Client: My target is a phage integrase family protein from Gammaproteobacteria: MASIEITQVKNKKSIRFKARVKCTEKGVVMSSKSRTFDTRPQAASWAKKMRVELEYLQENPQHLQQAPQKLVNATISDLIYTYLNDPDNLRRYEGTDKCYVLQRLAISDLGTIYAHEITAKDLERHCKQRINSPTSPSPSTIMTDVIYLKTVMDVAQEEYGIKANTDYHDKAYKKLVDKGVIARSRGRTRRPTSIELDRIMDELKKREVHRAAHIPYSSIVPFSILSCLRIGELCKVRLSDYDADKKTLLVRDRKHPTKKVGNDMALPLCDEMIKIIESQPQSKDGRIFPYNPQSITAGWQRVRAKLGITDLCYRDLRAEGASRLIEAGMDIAVVAKITGHKDFRILQEHYNRIKASEISVMLNNIRRS

The starting design is a 75-residue minibinder: MDKKLMRRLKKEGRRFKRDYEKYLKNPEFTLSDKEIRKLKRLIRRMKRFYQRYPVTPVDFFFWWVIANHLLMAVQ

Co-folded model of the target and the binder:
């Protein structure tokens, strides 16, 4: 559809390279862009990016008139339009909560304010109107308005040349948090019941047999719970990192709340986990579970929706595993080590449930000699 | 979400998309007073749709913004 042409352009003392990208349809040039560069690789790189953009616009002609005008002074509505119409952002955010929140902000009274003129009071008024609305959203829902707006305001000048006041955020944020109008989301508290899990597993076993991918949910779901691994971590573990003598599985590059690099951990294995590992067929690339994490969670979501089981994400299985360890009497510090995360909501709730009377009993049991 | 209403509003919006394309080619393009009243009504109805149904495809939002730009241009 789109074609690329790179030609040398000579002027008095230099050779430069002009890239031209054309979209044609039945012999007619529908769109064309060109730019001149100092080197052929620069021209080629630009042309490849521009071809993708022009092909997208030809397939989505509703976006053609949104090609940038230079907008120094724009409303927040127009800034959000520019942000969402950017092909990189549209591709990344279409169909996501961020996209829906930004659309709502753009259409609201807040959207009529010029991006460079927004004040802390404007944001406070918006959030107050939302909490008092008939839908009465939670403080954590209103927080997404604040956070997503900031992400757009922060890139307005650098990415789009649009003046934006960013000073409004910190003052409004502190005041809104202090008043309880916005709040960070609490950790998820959802746990599957045994009936829910049995029903989901029964359906997943059918999916395991009938789908071309043959994802072994009958192994993966129990392993997710027992290991407390994130699904992305589970899909990366390798048989070469399994030590049958030590009963450990090395989990590489595990995310740590305070460390960003070199966080490998030896995961201790129970007998059931060992049986699961050793029963997996050999993969081409050495991974124990050589599957796409998004495919696994998509299957979970489809089965859950089919069964009418609400608000139960695959990631809740990790918290379920941690909860089972705590209920079995494992020390909270040990559970935090195994899961690789100290901010688990179940760990916080365990600490919050300790009563003074229980502490008194513990104090009386302290050995005196 | 009311999908019947959304489709009807999109259908009404398609006619004004072509008008906006005409304006971009010829800035002297304009609409009759009757057409301007219809455009104002459409913009208001789309805004109310969003207030009721916040989970809406992004192309609907783009049409709302285009309609507002057309109105500003011909008003």
């Amino acid at each position: 559809m789109a074609s690329i042409e790179i030609t040398q352009v000579k002027n008095k003392k230099s050779i430069r390279f002009k890239a031209r990208v054309k979209c044609t349809e039945k012999g007619v040039v529908m769109s064309s862009k060109s730019r001149t560069f100092d080197t052929r690789p620069q021209a080629a790189s630009w042309a490849k990016k521009m071809r993708v953009e022009l092909e997208y616009l030809q397939e989505n002609p509703q976006h053609l008139q949104q090609a940038p005008q230079k907008l120094v002074n724009a409303t927040i509505s127009d800034l959000i339009y520019t942000y969402l119409n950017d092909p990189d952002n549209l591709r990344r955010y279409e169909g996501t909560d961020k996209c829906y929140v930004l659309q709502r902000l753009a259409i609201s009274d807040l959207g009529t304010i010029y991006a460079h003129e927004i004040t802390a009071k404007d944001l406070e008024r918006h959030c107050k109107q939302r909490i008092n609305s008939p839908t009465s959203p939670s403080p954590s829902t209103i927080m997404t308005d604040v956070i997503y707006l900031k992400t757009v305001m922060d890139v307005a000048q650098e990415e789009y040349g649009i003046k934006a006041n960013t000073d409004y955020h910190d003052k409004a944020y502190k005041k809104l948090v202090d008043k309880g109008v916005i709040a960070r989301s609490r950790g998820r508290t959802r746990r599957p019941t045994s009936i829910e899990l049995d029903r989901i597993m029964d359906e997943l076993k059918k999916r395991e047999v009938h789908r071309a991918a043959h994802i072994p949910y009958s192994s993966i779901v129990p392993f997710s719970i027992l290991s407390c691994l994130r699904i992305g971590e589970l899909c990366k573990v390798r048989l070469s990192d399994y030590d049958a003598d030590k009963k450990t599985l090395l989990v590489r590059d595990r995310k740590h709340p305070t460390k960003k690099v070199g966080n490998d951990m030896a995961l201790p294995l129970c007998d059931e986990m060992i049986k699961i590992i050793e029963s997996q067929p050999q993969s081409k690339d050495g991974r124990i579970f050589p599957y796409n994490p998004q495919s696994i969670t998509a299957g979970w979501q489809r089965v859950r929706a089919k069964l009418g089981i609400t608000d139960l994400c695959y990631r809740d299985l990790r918290a379920e595993g941690a909860s089972r360890l705590i209920e079995a009497g494992m020390d909270i510090a040990v559970v935090a080590k195994i899961t690789g995360h100290k901010d688990f909501r179940i760990l916080q709730e365990h600490y919050n449930r300790i009563k003074a009377s229980e502490i008194s009993v513990m104090l009386n049991n302290i050995r005196r000699s | 979400m009311d999908k019947k209403l959304m489709r009807r509003l999109k259908k009404e919006g398609r006619r004004f998309k072509r008008d906006y394309e005409k304006y971009l080619k010829n800035p002297e393009f304009t609409l009759s007073d009757k057409e301007i009243r219809k455009l104002k009504r459409l913009i208001r109805r789309m805004k109310r749709f969003y207030q009721r149904y916040p989970v809406t495809p992004v192309d609907f939002f783009f049409w709302w913004v285009i309609a507002n730009h057309l109105l500003m241009a011909v008003q």

Where does it sit?

Consultant: Against a mostly helical patch of the target, where I80, Y81, L84, A106 and I107 form a hydrophobic surface, with D78, Y100 and Q103 nearby. The binder covers it mainly with helix 3, joined by helix 2 and the loop between them. All structures and outcomes here are computed predictions, not measurements.

Client: What happens with H69Q and M72R together?

Consultant: Both are in binder helix 3, where H69 hydrogen-bonds to target D78 and M72 has no lasting contact. Computed binding goes up sharply, and both substitutions carry forward. The pose shifts, Q69 keeps the hydrogen bond, and R72 forms a salt bridge with D78. Charge pairing may contribute, but this variant cannot separate the two substitutions.

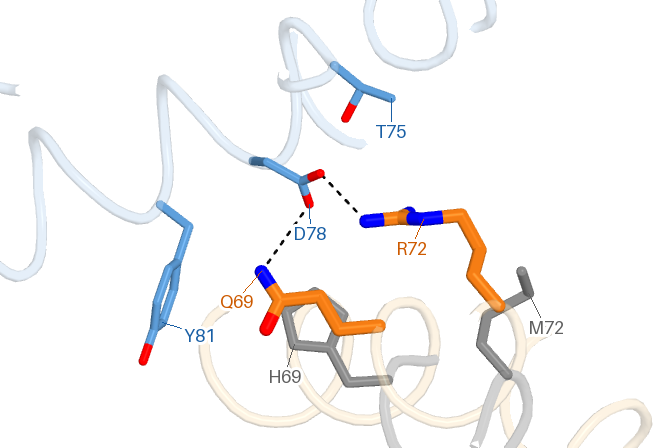
H69Q and M72R near target T75, D78 and Y81, with old side chains gray, new ones orange and target residues blue. Dashes in these pictures mark polar contacts in a single prediction; only those that persist from model to model count as bonds in the text.

Client: And V55R?

Consultant: V55, in the binder's loop, rests against target Y100. Arginine is predicted to stabilize the complex and joins the best design so far. It keeps that contact and adds a salt bridge to target D97, while binder W64 picks up target A106. A long side chain with a charged tip probably suits an aromatic ring beside an acid.

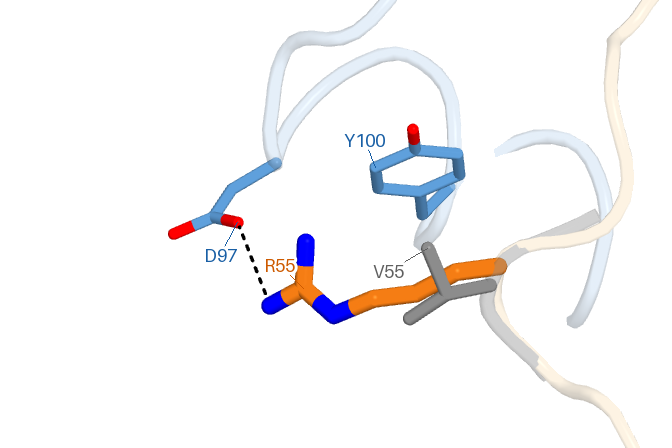
V55R beside target D97 and Y100.

Client: What about F61L?

Consultant: F61, on helix 3, touches target I80, Y81, L84, Q103, A106 and I107. Computed binding hardly moves, so phenylalanine stays. Leucine reaches only Q103 and A106, but the binder shifts and its V58 meets L84, which may compensate.

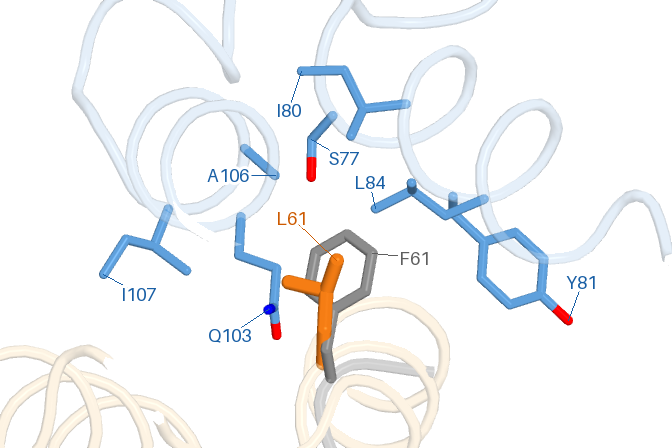
F61L among target I80, Y81, L84, Q103, A106 and I107.

Client: How does P54I fare?

Consultant: P54, in the loop, only grazes target Y100. The substitution is expected to hurt badly and is dropped. The variant cannot be placed reliably on the target. So faint a contact does not explain this; perhaps proline's rigidity shapes the loop.

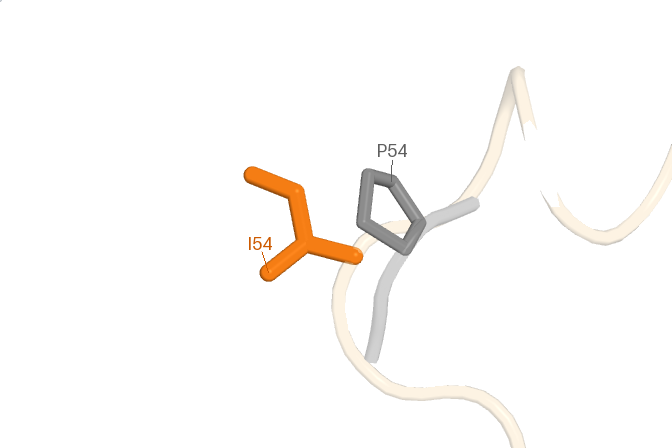
P54I laid onto the earlier pose, with no target residue close enough to draw.

Client: And W64P?

Consultant: W64 lies against target A106 and I107. Computed binding goes down steeply, so tryptophan remains. No dependable pose emerges. Proline removes the large ring and lacks the backbone NH that a helix needs, so it likely distorts helix 3.

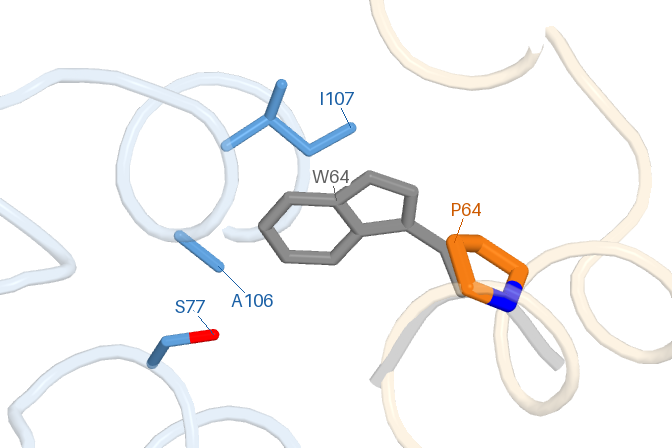
W64P laid onto the earlier pose, near target S77, A106 and I107.

Client: What does Y50M do?

Consultant: Y50, on helix 2, hydrogen-bonds to target Q103 and touches both it and I107. Methionine is predicted to stabilize the complex greatly and is kept. M50 retains the I107 contact, the backbone of binder T56 now bonds to Q103, and binder K47 bonds to the backbone of I107. The slimmer, flexible side chain may let its neighbors settle closer.

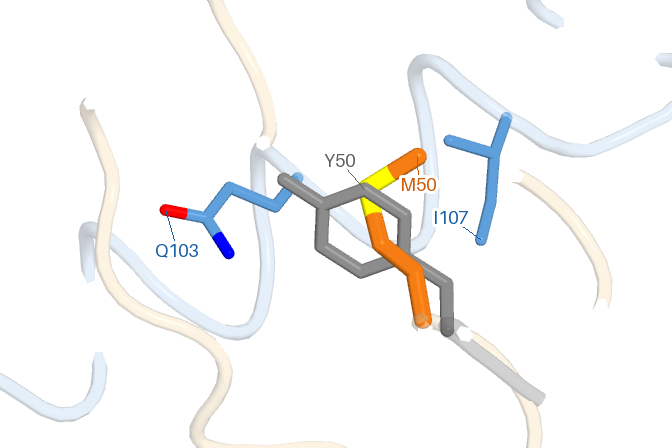
Y50M beside target Q103 and I107.

Client: What about R55I with T56G?

Consultant: In the best design so far, R55 leans on target Y100, no longer showing its salt bridge, and T56 makes that backbone bond to Q103. This pair is predicted to destabilize the complex severely and is discarded. The binder moves: I55 merely brushes target Q294, G56 has no stable contact, and K47 loses its hydrogen bond, although P54 now rests on Y100. Lost packing, a looser loop or both could be responsible.

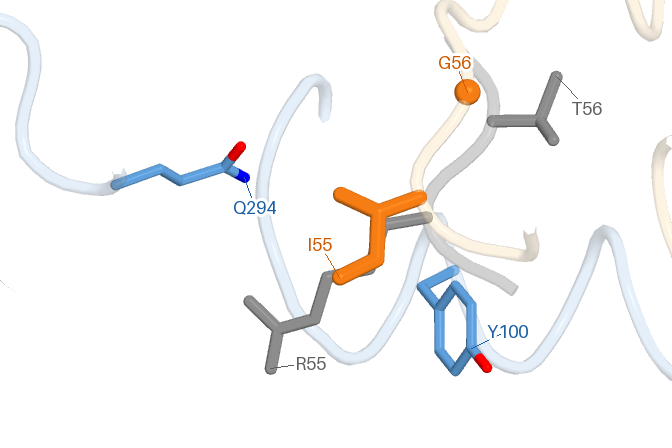
R55I and T56G near target Y100 and Q294, with the old binder laid onto the new pose.

Client: And R55K?

Consultant: Again the old arginine touches target Y100. Computed binding is about level, and R55 stays. Lysine meets the same ring, suggesting that either long, positive side chain serves.

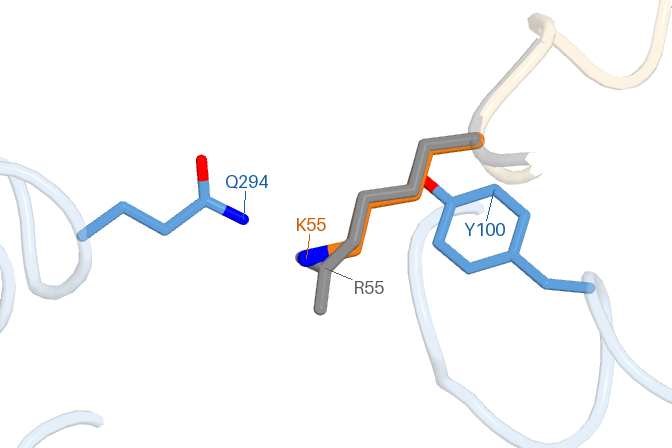
R55K near target Y100 and Q294, with the old binder laid onto the new pose.

Client: What about R8K?

Consultant: R8, on helix 1, has no persistent target contact. The substitution is expected neither to help nor to hurt, and is left out. Lysine makes no lasting contact either, as fits a conservative change away from the interface.

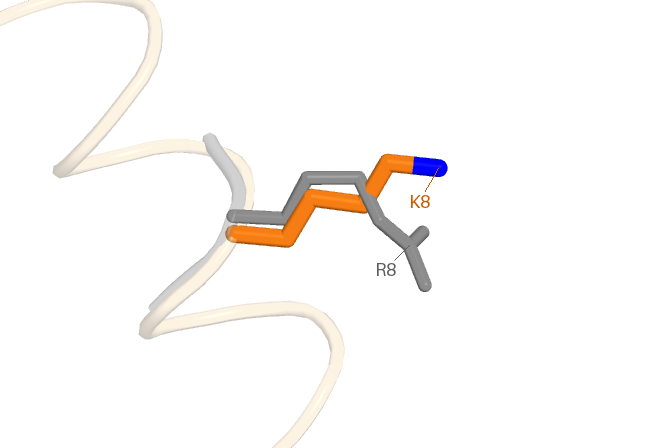
R8K, with no target residue close enough to draw.

Client: How about K47R with Q69M?

Consultant: K47, on helix 2, touches target I107 and bonds to its backbone, while Q69 bonds to target D78. Predicted stability is much the same, so neither is adopted. R47 keeps the backbone bond and adds a salt bridge to target D109; M69 trades the hydrogen bond for packing against D78 and Y81. Gains and losses may cancel, or both may be small.

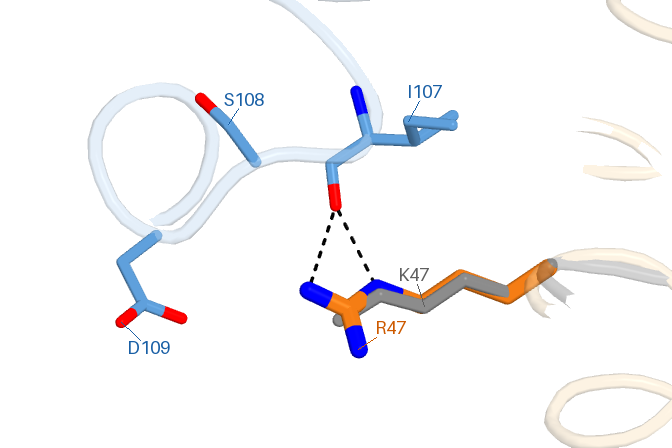
K47R beside target I107, S108 and D109.

Client: And F61Y with F62H?

Consultant: F61 covers the hydrophobic center, and its helix 3 neighbor F62 touches target Y81, L84, N85 and L90. Computed binding goes far down, and both phenylalanines stay. Y61 bonds to the backbone of Y81 but loses I80 and I107, while H62 loses L84 and L90. Binder V58 gains L90, and Q69 lets go of D78. More polar rings probably suit this greasy surface poorly, though neither substitution can be blamed alone.

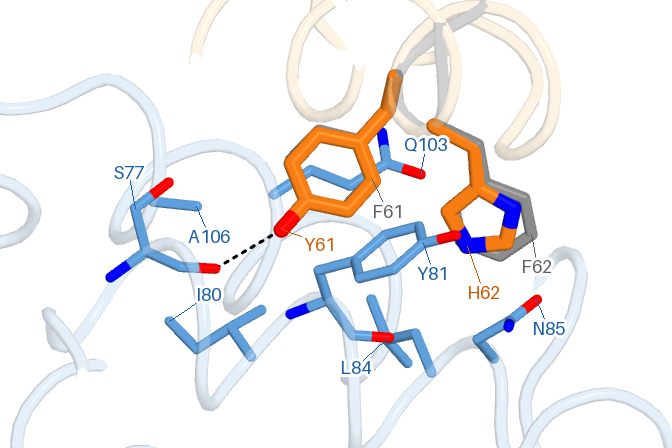
F61Y and F62H near target I80, Y81, L84 and N85, with the old binder laid onto the new pose.

Client: What does R72N do?

Consultant: R72 holds the salt bridge to target D78. There is little change in computed binding, and arginine is retained. The pose shifts and N72 finds no steady partner, so that bridge appears dispensable here.

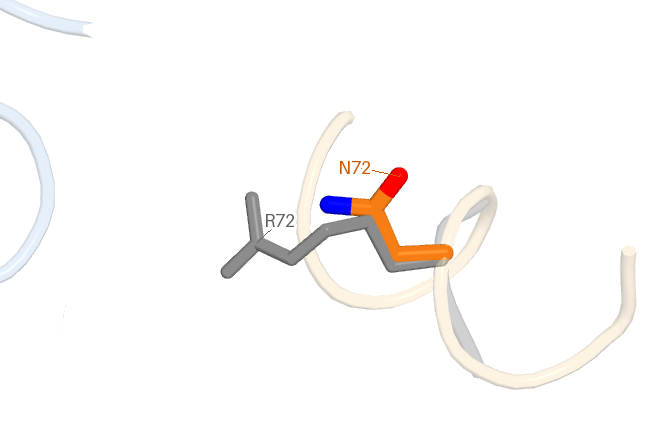
R72N, with the old binder laid onto the new pose and no target residue close enough to draw.

Client: What about P57V with V58N?

Consultant: P57, in the loop, skims target Q103, and V58, on helix 3, contacts target E94 and C99. Together the substitutions are expected to hurt greatly, and neither is kept. There is no trustworthy pose to inspect. Losing proline might loosen the entry to the helix, and asparagine might fit poorly where valine packs.

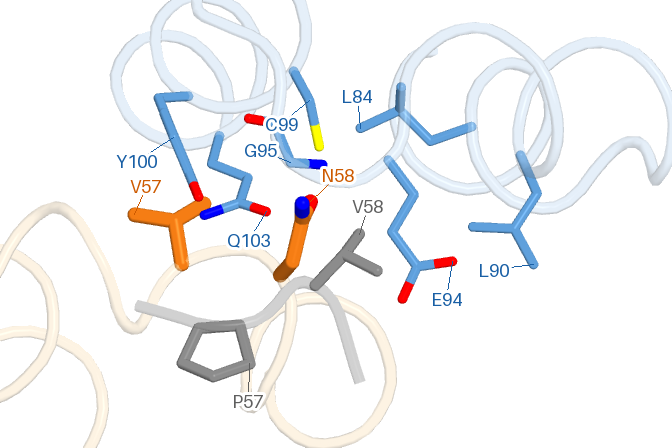
P57V and V58N laid onto the earlier pose, near target E94, C99 and Q103.

Client: And Q69R?

Consultant: Q69 hydrogen-bonds to target D78. The complex is predicted to be about as stable, so glutamine stays. R69 forms a salt bridge with D78 and touches target Y81; the contacts do not explain why this brings no gain.

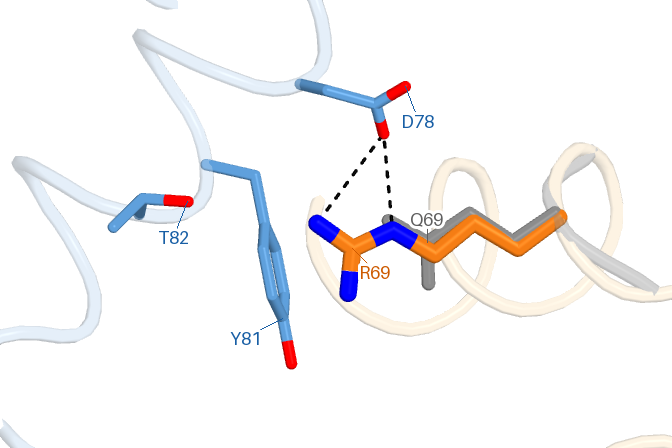
Q69R near target D78, Y81 and T82, with the old binder laid onto the new pose.

Client: Which design is best overall?

Consultant: The one carrying Y50M, V55R, H69Q and M72R, with a confidently modelled interface and computed binding far above the start: MDKKLMRRLKKEGRRFKRDYEKYLKNPEFTLSDKEIRKLKRLIRRMKRFMQRYPRTPVDFFFWWVIANQLLRAVQ

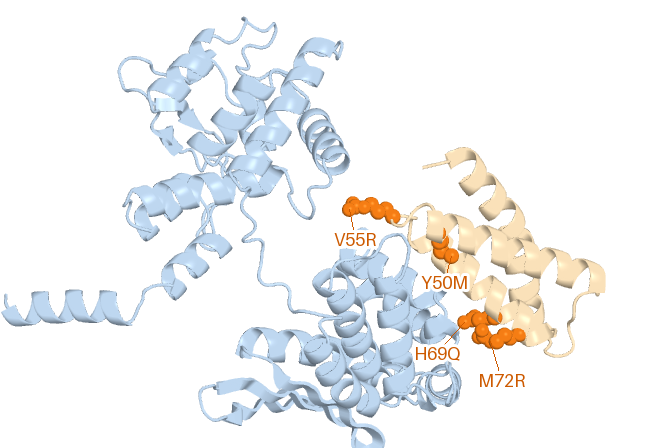
The final complex, with the target pale blue, the binder pale orange and side chains that differ from the start as orange spheres.

Client: So what does this target want from a binder?

Consultant: The predictions favor a hydrophobic face on helix 3, made of V58, F61, F62, W64 and V65, over the patch around target Y81, L84 and I107. Leucine is tolerated at 61. On helix 2, they prefer methionine to tyrosine at 50, with lysine or arginine at 47 reaching the backbone of target I107. In the loop, they favor arginine or lysine at 55 against target Y100, and the T56 backbone bonded to target Q103. Binder Q69 and R72 help as a pair near target D78, yet each can be replaced, and extra salt bridges do not reliably raise computed binding.

They argue against proline at 64, isoleucine in place of P54, and more polar rings at 61 and 62 together. They also disfavor R55I with T56G and P57V with V58N, which suggests preserving the loop's shape along with the hydrophobic face.